# Fitting a nanobody to an antibiotic biosynthesis monooxygenase

The target is an antibiotic biosynthesis monooxygenase from Robiginitomaculaceae, or possibly one domain of it. Its binding site is built from helices, strands and loops, and mixes aromatic side chains with charged ones.

Target sequence: MYCLSYRFTLYTPTPANEAQFIACWSGITEFFKESGGALGSRLHKGEDGAFYAYAQWPDKKTFEAADEIIPNEKFMRLRMAWAELCRPSEVLWAGDVSADLLKNAAKQGAAE

Starting nanobody: QVQLQESGGGLVQPGGSLRLSCAASGFLISRSIMSWVRQAPGEGREWVSTIDIIIGPAYYADSVKGRFTIARDNVKNTLYLLMDSLKSDDTAVYYCARERQVGLTPDYWGQGTQVTVSS

Backbone model:
């Protein structure tokens, strides 16, 4: 499983702009889950006021192939709105999972 | 090896025009999402414009719409930013970047070219 962490910095971090950014980020994330083979992502508001995402993909090849997906009109509108709200994204690190000790809905459901 | 080299920056008066170039090697601009990003002194990076390869039109930040035009020459493998009606607020180092579709996530950057707009 290939994972990445991102930092996002809004130009103007008002509550309204943050809500709009979260909505754009969420729609784009769902697009890649539905169309690109992404396993999902979690968005966090850091204590420094920036946003941080942790994203999971089956492998690096699947992640790299996402550039070949044909976008639809909804995705393009969300991407444009994102670009007005947020400075260029920063990748903090990327790599393969070496150990996974997280509880998740699937593991929690399976164990119970 | 992926390389991006910007040129065409300089000193210009308000209302003036410049054309920035970004020569690419190690990949095809025709098959990549390409962006211009700028950074003014003491500020964070600011997205300027993006051109998509497949179906997308060019996109522009509100601050530059109607004044700037992004273009590419697939034969020369070169990205351009045509800047008209320049203002002092456009003073920055301009970078070209190759991006992934996953957000506007640059994976390669040029060294930048300085644009200075002053009277």
């Amino acid at each position: 499983m290939y994972c990445l962490s991102y930092r996002f910095t809004l130009y103007t971090p008002t509550p309204a702009n943050e809500a709009q950014f979260i909505a754009c980020w969420s729609g784009i994330t769902e697009f890649f889950k539905e169309s690109g083979g992404a396993l999902g992502s979690r968005l966090h508001k850091g204590e420094d006021g920036a946003f941080y995402a942790y994203a999971q993909w089956p492998d690096k090849k699947t992640f790299e192939a996402a550039d070949e997906i044909i976008p639809n009109e909804k995705f393009m509108r969300l991407r444009m709105a994102w670009a007005e709200l947020c400075r260029p994204s920063e990748v903090l690190w990327a790599g393969d999972v070496s150990a996974d000790l997280l509880k998740n809905a699937a593991k929690q459901g399976a164990a119970e | 090896q992926v390389q991006l080299q910007e040129s065409g920056g300089g000193l210009v008066q308000p209302g003036g025009s410049l054309r920035l170039s970004c020569a690419a090697s190690g990949f095809l601009i025709s098959r990549s999402i390409m962006s211009w990003v700028r950074q003014a002194p003491g500020e964070g990076r600011e997205w300027v414009s993006t051109i998509d390869i497949i179906i997308g039109p060019a996109y522009y930040a509100d601050s530059v719409k109607g004044r700037f035009t992004i273009a590419r020459d697939n034969v020369k493998n070169t990205l351009y930013l045509l800047m008209d009606s320049l203002k002092s607020d456009d003073t920055a180092v301009y970078y070209c970047a190759r991006e992934r579709q996953v957000g506007l996530t640059p994976d390669y950057w040029g060294q930048g070219t300085q644009v200075t707009v002053s009277s």

Residues are numbered sequentially along each chain, without an antibody scheme. Of the nanobody's three binding loops, CDR3 meets the target's F32, W57, F63 and D67, and all three approach its R79. The framework rests against target Y11, R87 and P88.

Every structure here, and every verdict on whether a mutation helps binding, harms it or leaves it alone, is computed rather than measured. Each variant is made from the current lead, the best design so far, and compared with it.

## CDR2 and the surroundings of target R79

The binder's I54, in CDR2, has no consistent contact with the target, so what does I54→R do? Predicted affinity rises sharply, and this variant becomes the current lead. The arginine hydrogen-bonds to the backbone of target D67 and I69 and lies against I70. Elsewhere, binder I55 gains contact with target M76, and binder Q101 with target F32 and F75, though Q101 loses its bond to the D67 backbone. A long, positive hydrogen-bond donor probably suits this acidic stretch.

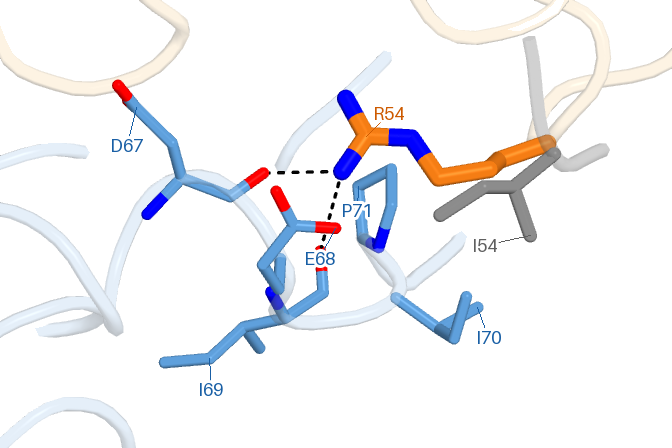
I54→R beside target residues D67 to P71, with the old side chain in gray, the new one in orange and the target's residues in blue. These views use one predicted model apiece and draw its polar contacts as dashes; only those that persist from model to model count as bonds in the text.

Binder T105, in CDR3, rests on target S89 and V91. What if T105→P is combined with R54→I, replacing the arginine at the target's backbone? The modelled interface deteriorates badly, and no reliable pose emerges. Losing the arginine should be costly by itself. Since the starting design does find a pose with isoleucine, proline may add trouble by constraining CDR3.

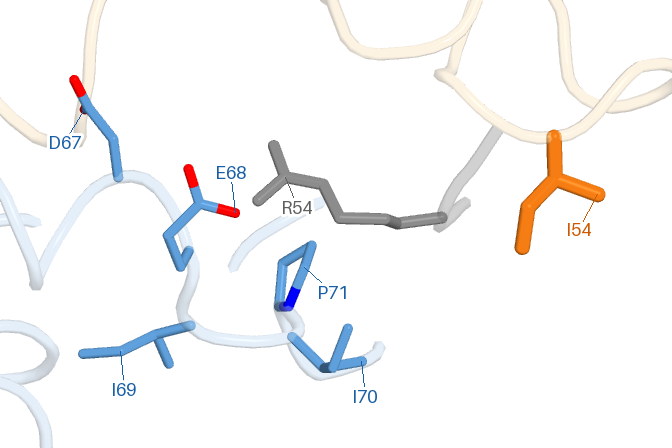
R54→I near target D67 to P71, with the variant laid onto the earlier design's pose.

Binder L104 lies against target R79 and W82. How does L104→D fare? It is expected to be a much weaker binder, and cannot be placed on the target with confidence. Although aspartate could in principle pair with R79, this spot seems to need a nonpolar group against the tryptophan ring and the arginine's carbon chain.

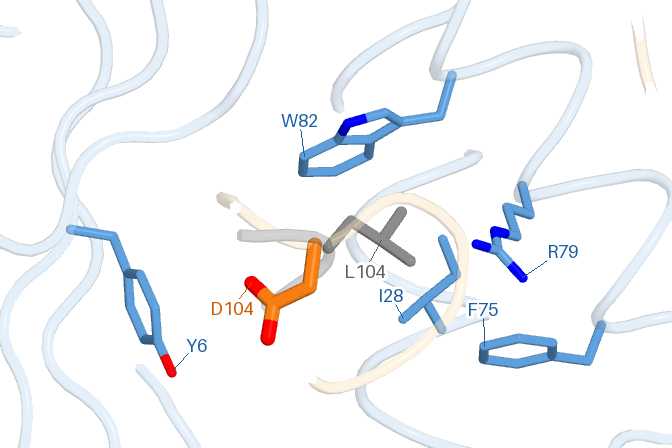
L104→D among target I28, F75, R79 and W82, with the variant superimposed on the earlier pose.

Binder D52 forms a salt bridge with target R79. What follows from D52→N, which keeps the shape and removes the charge? Predicted affinity falls steeply. The nanobody takes a different pose, with N52 hydrogen-bonded to the backbone of target D67. This suggests that the charge pair helps set the binder's orientation.

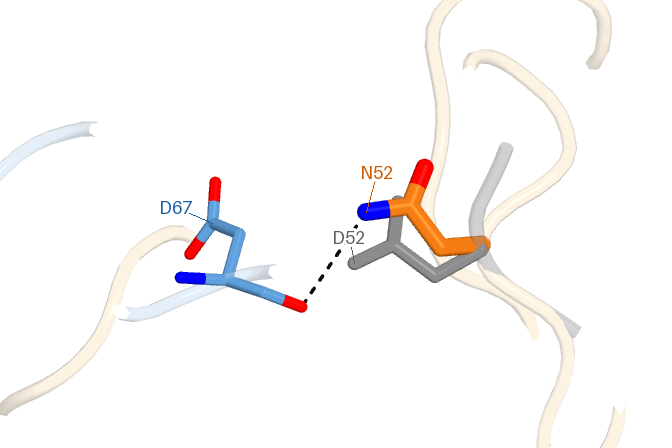
D52→N and target D67, with the old binder laid onto the new pose.

In CDR1, binder I33 only grazes target R79, while binder L104 contacts both R79 and W82. What do I33→R and L104→V do together? The result is a far poorer modelled interface, with no dependable pose. The new arginine may repel R79, or valine may be too short to replace leucine, but the pair does not separate these possibilities.

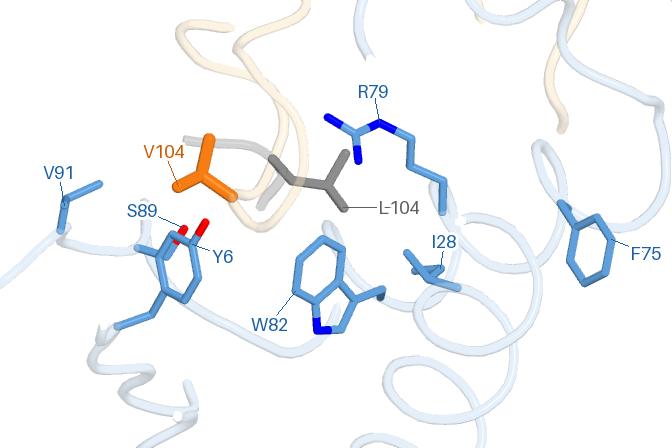
L104→V with nearby target residues, including Y6, F75, R79 and W82.

## Along CDR3

What happens when binder T105, against target S89 and V91, becomes larger and nonpolar through T105→L? Predicted affinity falls. Leucine keeps both neighbors and also reaches target E90, so the contacts alone do not explain the loss. A small, polar side chain may simply fit this position better.

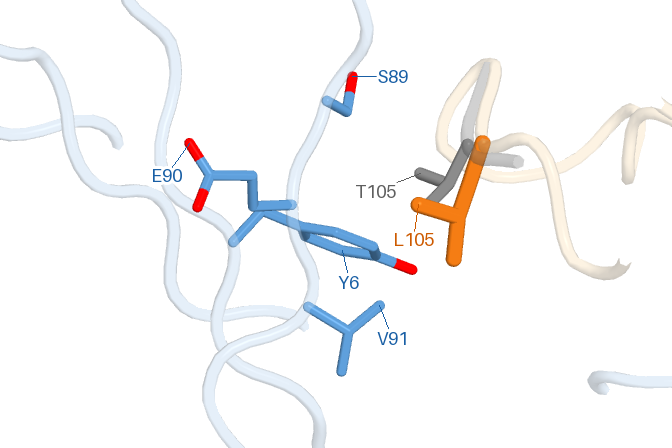
T105→L beside target Y6, S89, E90 and V91.

Binder Q101 touches target F32, D67 and F75 and hydrogen-bonds to the backbone of A66 and I69. Where does Q101→Y leave the design? Predicted affinity is essentially unchanged, and the current lead keeps glutamine. Tyrosine lies against target F32, P71, F75 and M76, while binder R54 loses touch with target I70, and binder T105 with target S89. New nonpolar contact plausibly offsets the lost hydrogen bonds.

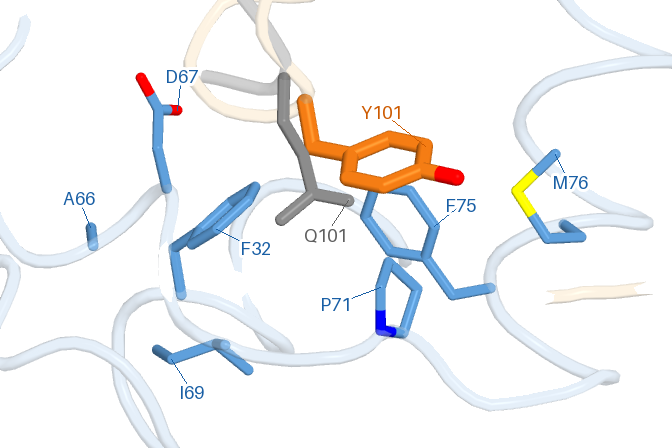
Q101→Y amid target F32, A66, D67, I69, P71, F75 and M76.

Next door, binder R100 leans on target F63 and forms a salt bridge with D67. What does R100→Y bring? This variant is expected to be a weaker binder. Tyrosine retains F63 but gives up D67, and contacts from binder R54 to target I70 and binder Q101 to target F75 also disappear. The missing charge pair is the likeliest cause.

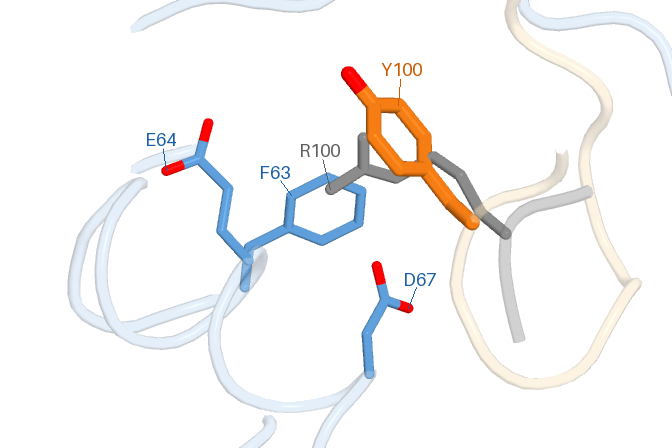
R100→Y next to target F63, E64 and D67.

## Across CDR1 and CDR2

Binder D52 pairs with target R79, and binder Y59 covers target M76 and M80. How does the design respond to D52→T with Y59→F? Its modelled interface deteriorates greatly. The pose changes, leaving T52 without a lasting partner and F59 against target I70 and P71. The resemblance to D52→N points toward the lost charge, although removing the tyrosine hydroxyl may contribute.

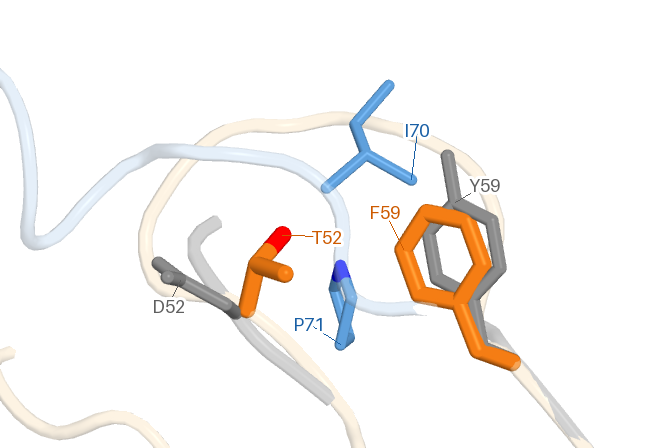
Y59→F and D52→T with target I70 and P71, the old binder overlaid on the new pose.

Binder P57 makes no regular contact with the target. What comes of P57→V? The modelled interface improves, and valine joins R54 in the current lead. V57 has no steady partner either, but binder T50 gains a hydrogen bond to target R79, while binder R54 and I55 lose contact with target I70 and M76, respectively. The benefit looks indirect, perhaps because replacing proline lets CDR2 settle differently.

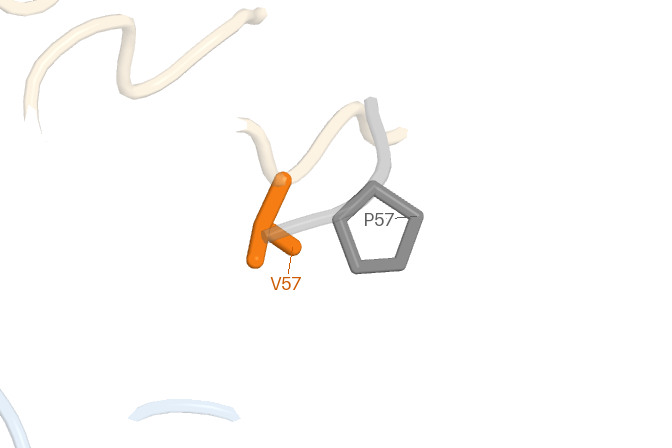
P57→V, with no target residue close enough to be drawn.

Binder R31, in CDR1, also lacks a stable contact, so what is the effect of R31→H? Predicted affinity stays about level, and the mutation is not carried forward. Histidine finds no partner either, suggesting that this position lies outside the working interface.

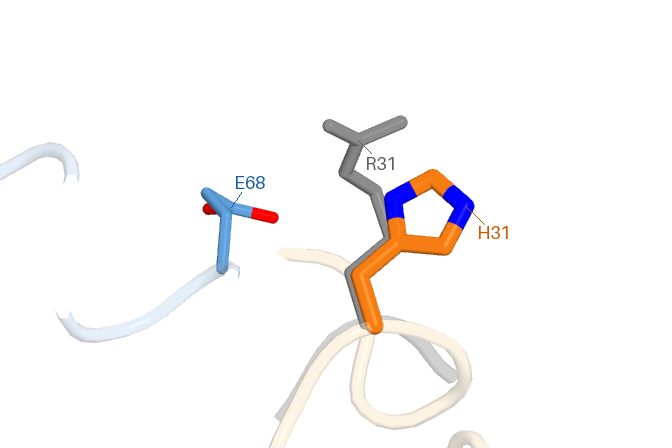
R31→H near target E68.

Binder R54 still hydrogen-bonds to the backbone of target D67 and I69. What if R54→E reverses its charge? A much weaker binder is expected. Glutamate merely brushes target P71, and binder T50 loses its bond to target R79. A carboxylate cannot donate hydrogen bonds to backbone carbonyls, and the target's D67 and E68 probably repel it.

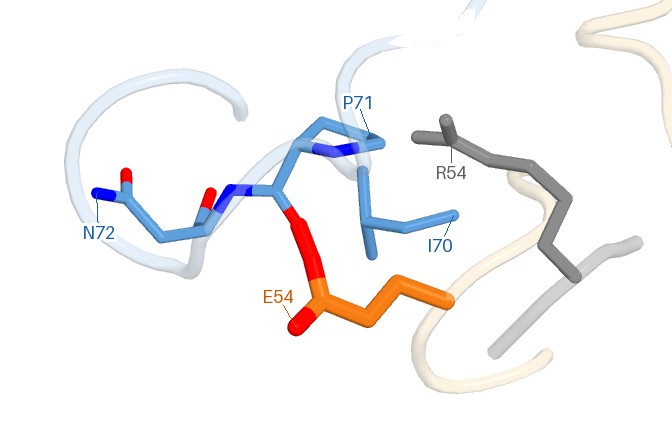
R54→E near target I70, P71 and N72, with the old binder laid onto the new pose.

And how does R54→I fare at that same stretch of backbone, now with V57 in the binder? Predicted affinity drops a long way. Isoleucine rests on target I70 and P71, while target R79 trades its bonds with binder T50 and E99 for a salt bridge with binder D52. Nonpolar contact apparently cannot replace the arginine's hydrogen bonds.

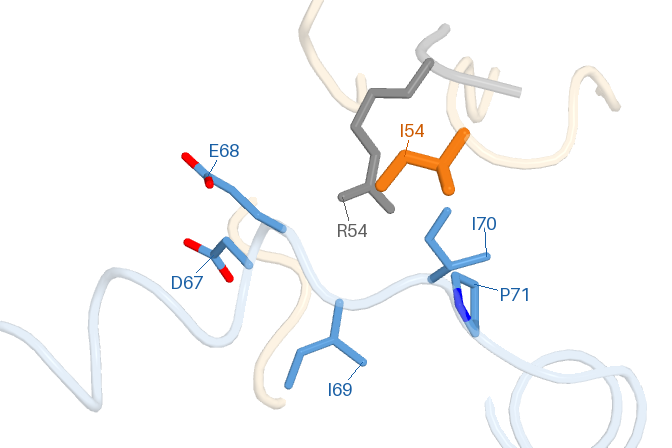
R54→I alongside target D67, E68, I69, I70 and P71.

Binder S35 lightly touches target R79, and binder T50 both presses against it and hydrogen-bonds to it. What results from S35→H with T50→Q? The modelled interface deteriorates severely. H35 has no persistent contact, Q50 touches R79 without the hydrogen bond, and binder D62 loses hold of target E84. Larger side chains may crowd this area, but neither mutation can be blamed individually.

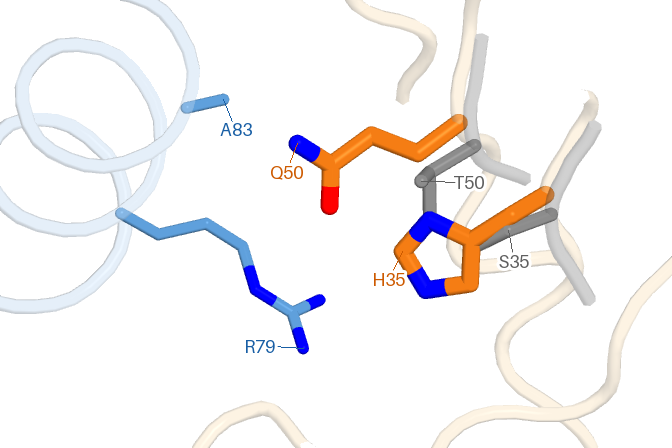
T50→Q and S35→H beside target R79 and A83.

What about R54→Q, which offers the backbone of target D67 and I69 a neutral hydrogen-bond donor in place of arginine? Predicted affinity falls heavily. Glutamine settles against target P71 without making those bonds, and the bond from binder T50 to target R79 is lost. Being a donor seems insufficient without arginine's reach or charge.

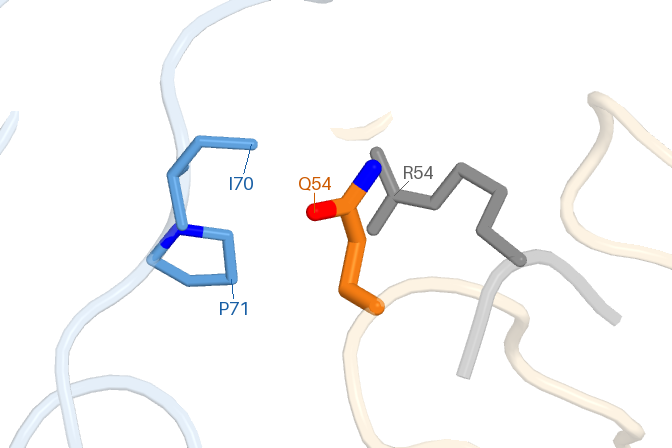
R54→Q with target I70 and P71, the old binder superimposed on the new pose.

Back at binder R31, which has no firm target contact, what does R31→N do? The variant is expected to bind about as well as the current lead, which stays in place. Asparagine, like histidine, makes no lasting contact, consistent with a tolerant position.

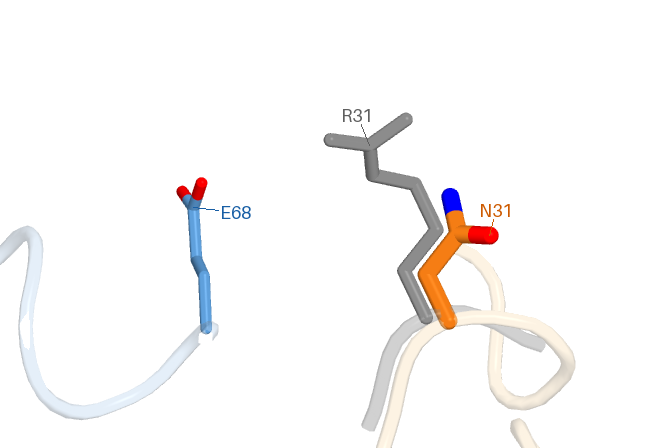
R31→N near target E68.

## Where CDR3 and CDR2 meet the target's helices and loops

Binder V102 sits among target F32, W57, F63 and A66, and binder P106 rests on target P88. What happens with V102→I and P106→K together? Predicted affinity rises, and both mutations enter the current lead. I102 keeps valine's contacts and also presses against target D67, whereas K106 only skims P88.

Binder T105 now reaches target Y6, and binder R54 bonds to the backbone of target E68 instead of D67. Binder T50 loses its hydrogen bond to target R79, and binder R100 its contact with target F63. Isoleucine may fill the aromatic pocket better, or removing proline may relax CDR3, but no variant isolates either effect.

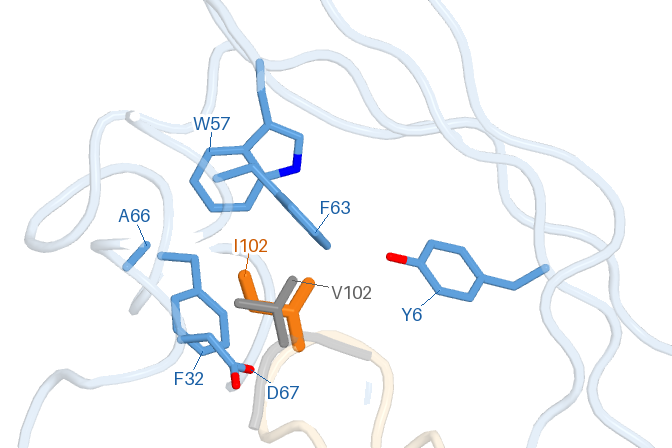
V102→I among target Y6, F32, W57, F63, A66 and D67.

Binder D52 now just grazes target P71, while binder L104 still lies against target R79 and W82. How do D52→T and L104→I fare? The modelled interface deteriorates drastically, leaving no trustworthy pose from which to read contacts. Either mutation could be responsible, as earlier single substitutions at both positions also do poorly.

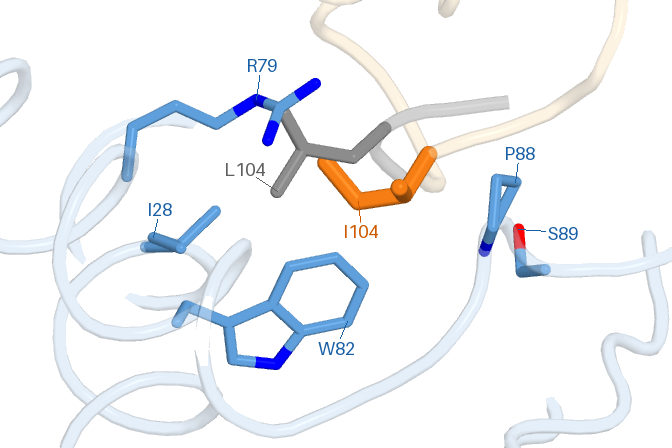
L104→I with target I28, R79, W82, P88 and S89.

With binder R54 bonded to the backbone of target E68, what does R54→L do? It is expected to give a far weaker binder. Leucine makes only glancing contact with target I70 and P71, binder I55 loses its hold on both, and binder T50 parts from target R79. As with isoleucine, the likely problem is a side chain that cannot hydrogen-bond to the target's backbone.

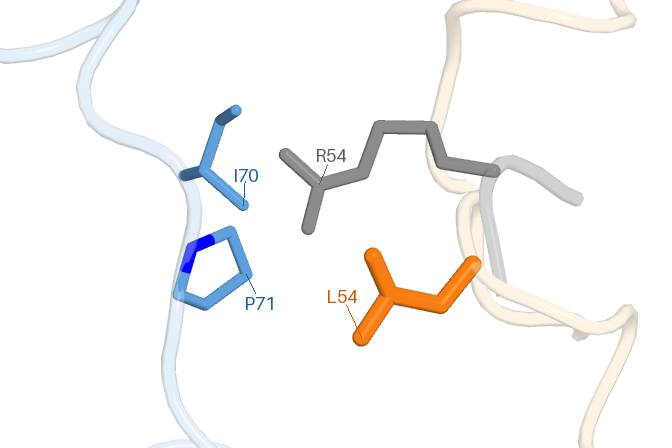
R54→L near target I70 and P71, with the old binder laid onto the new pose.

## The whole interface

The best design carries I54→R, P57→V, V102→I and P106→K. It is expected to be a much stronger binder than the starting nanobody, and its interface is modelled with confidence.

Final sequence: QVQLQESGGGLVQPGGSLRLSCAASGFLISRSIMSWVRQAPGEGREWVSTIDIRIGVAYYADSVKGRFTIARDNVKNTLYLLMDSLKSDDTAVYYCARERQIGLTKDYWGQGTQVTVSS

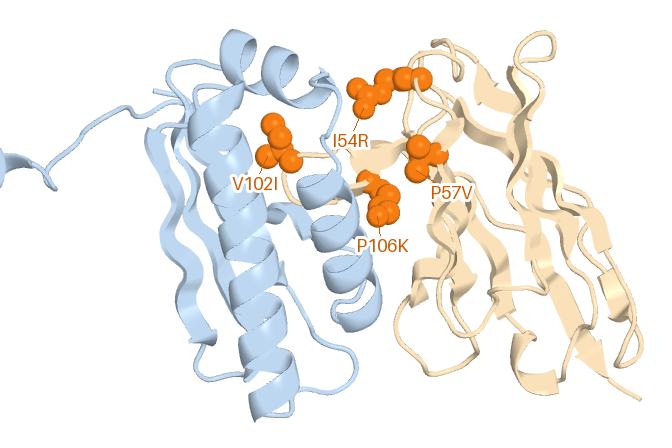
The final complex, with the target in pale blue, the binder in pale orange and the side chains that differ from the start as orange spheres.

So what does this target want? Most clearly, the predictions favor arginine at binder position 54, reaching the backbone of target D67 to I69. They also favor R100 opposite target D67, which puts positive charge at both positions along this acidic stretch.

For nonpolar contact, they favor a branched side chain at binder position 102, among target F32, W57 and F63, and leucine at 104, against target R79 and W82. The best design uses I102 together with K106. Threonine is preferred to leucine at binder position 105, and valine to proline at 57. Position 101 accepts glutamine or tyrosine, and position 31 accepts arginine, histidine or asparagine.

Around target R79, the favored arrangement keeps binder T50, Y59 and the salt-bridging E99. It also keeps D52, even though that residue no longer pairs with R79 in the final model. The framework contacts with target Y11, R87 and P88 persist but are untested.

The predictions argue against acidic or neutral replacements for binder R54, an acid at 104, tyrosine at 100, removing the charge at 52, and enlarging 35 and 50 together.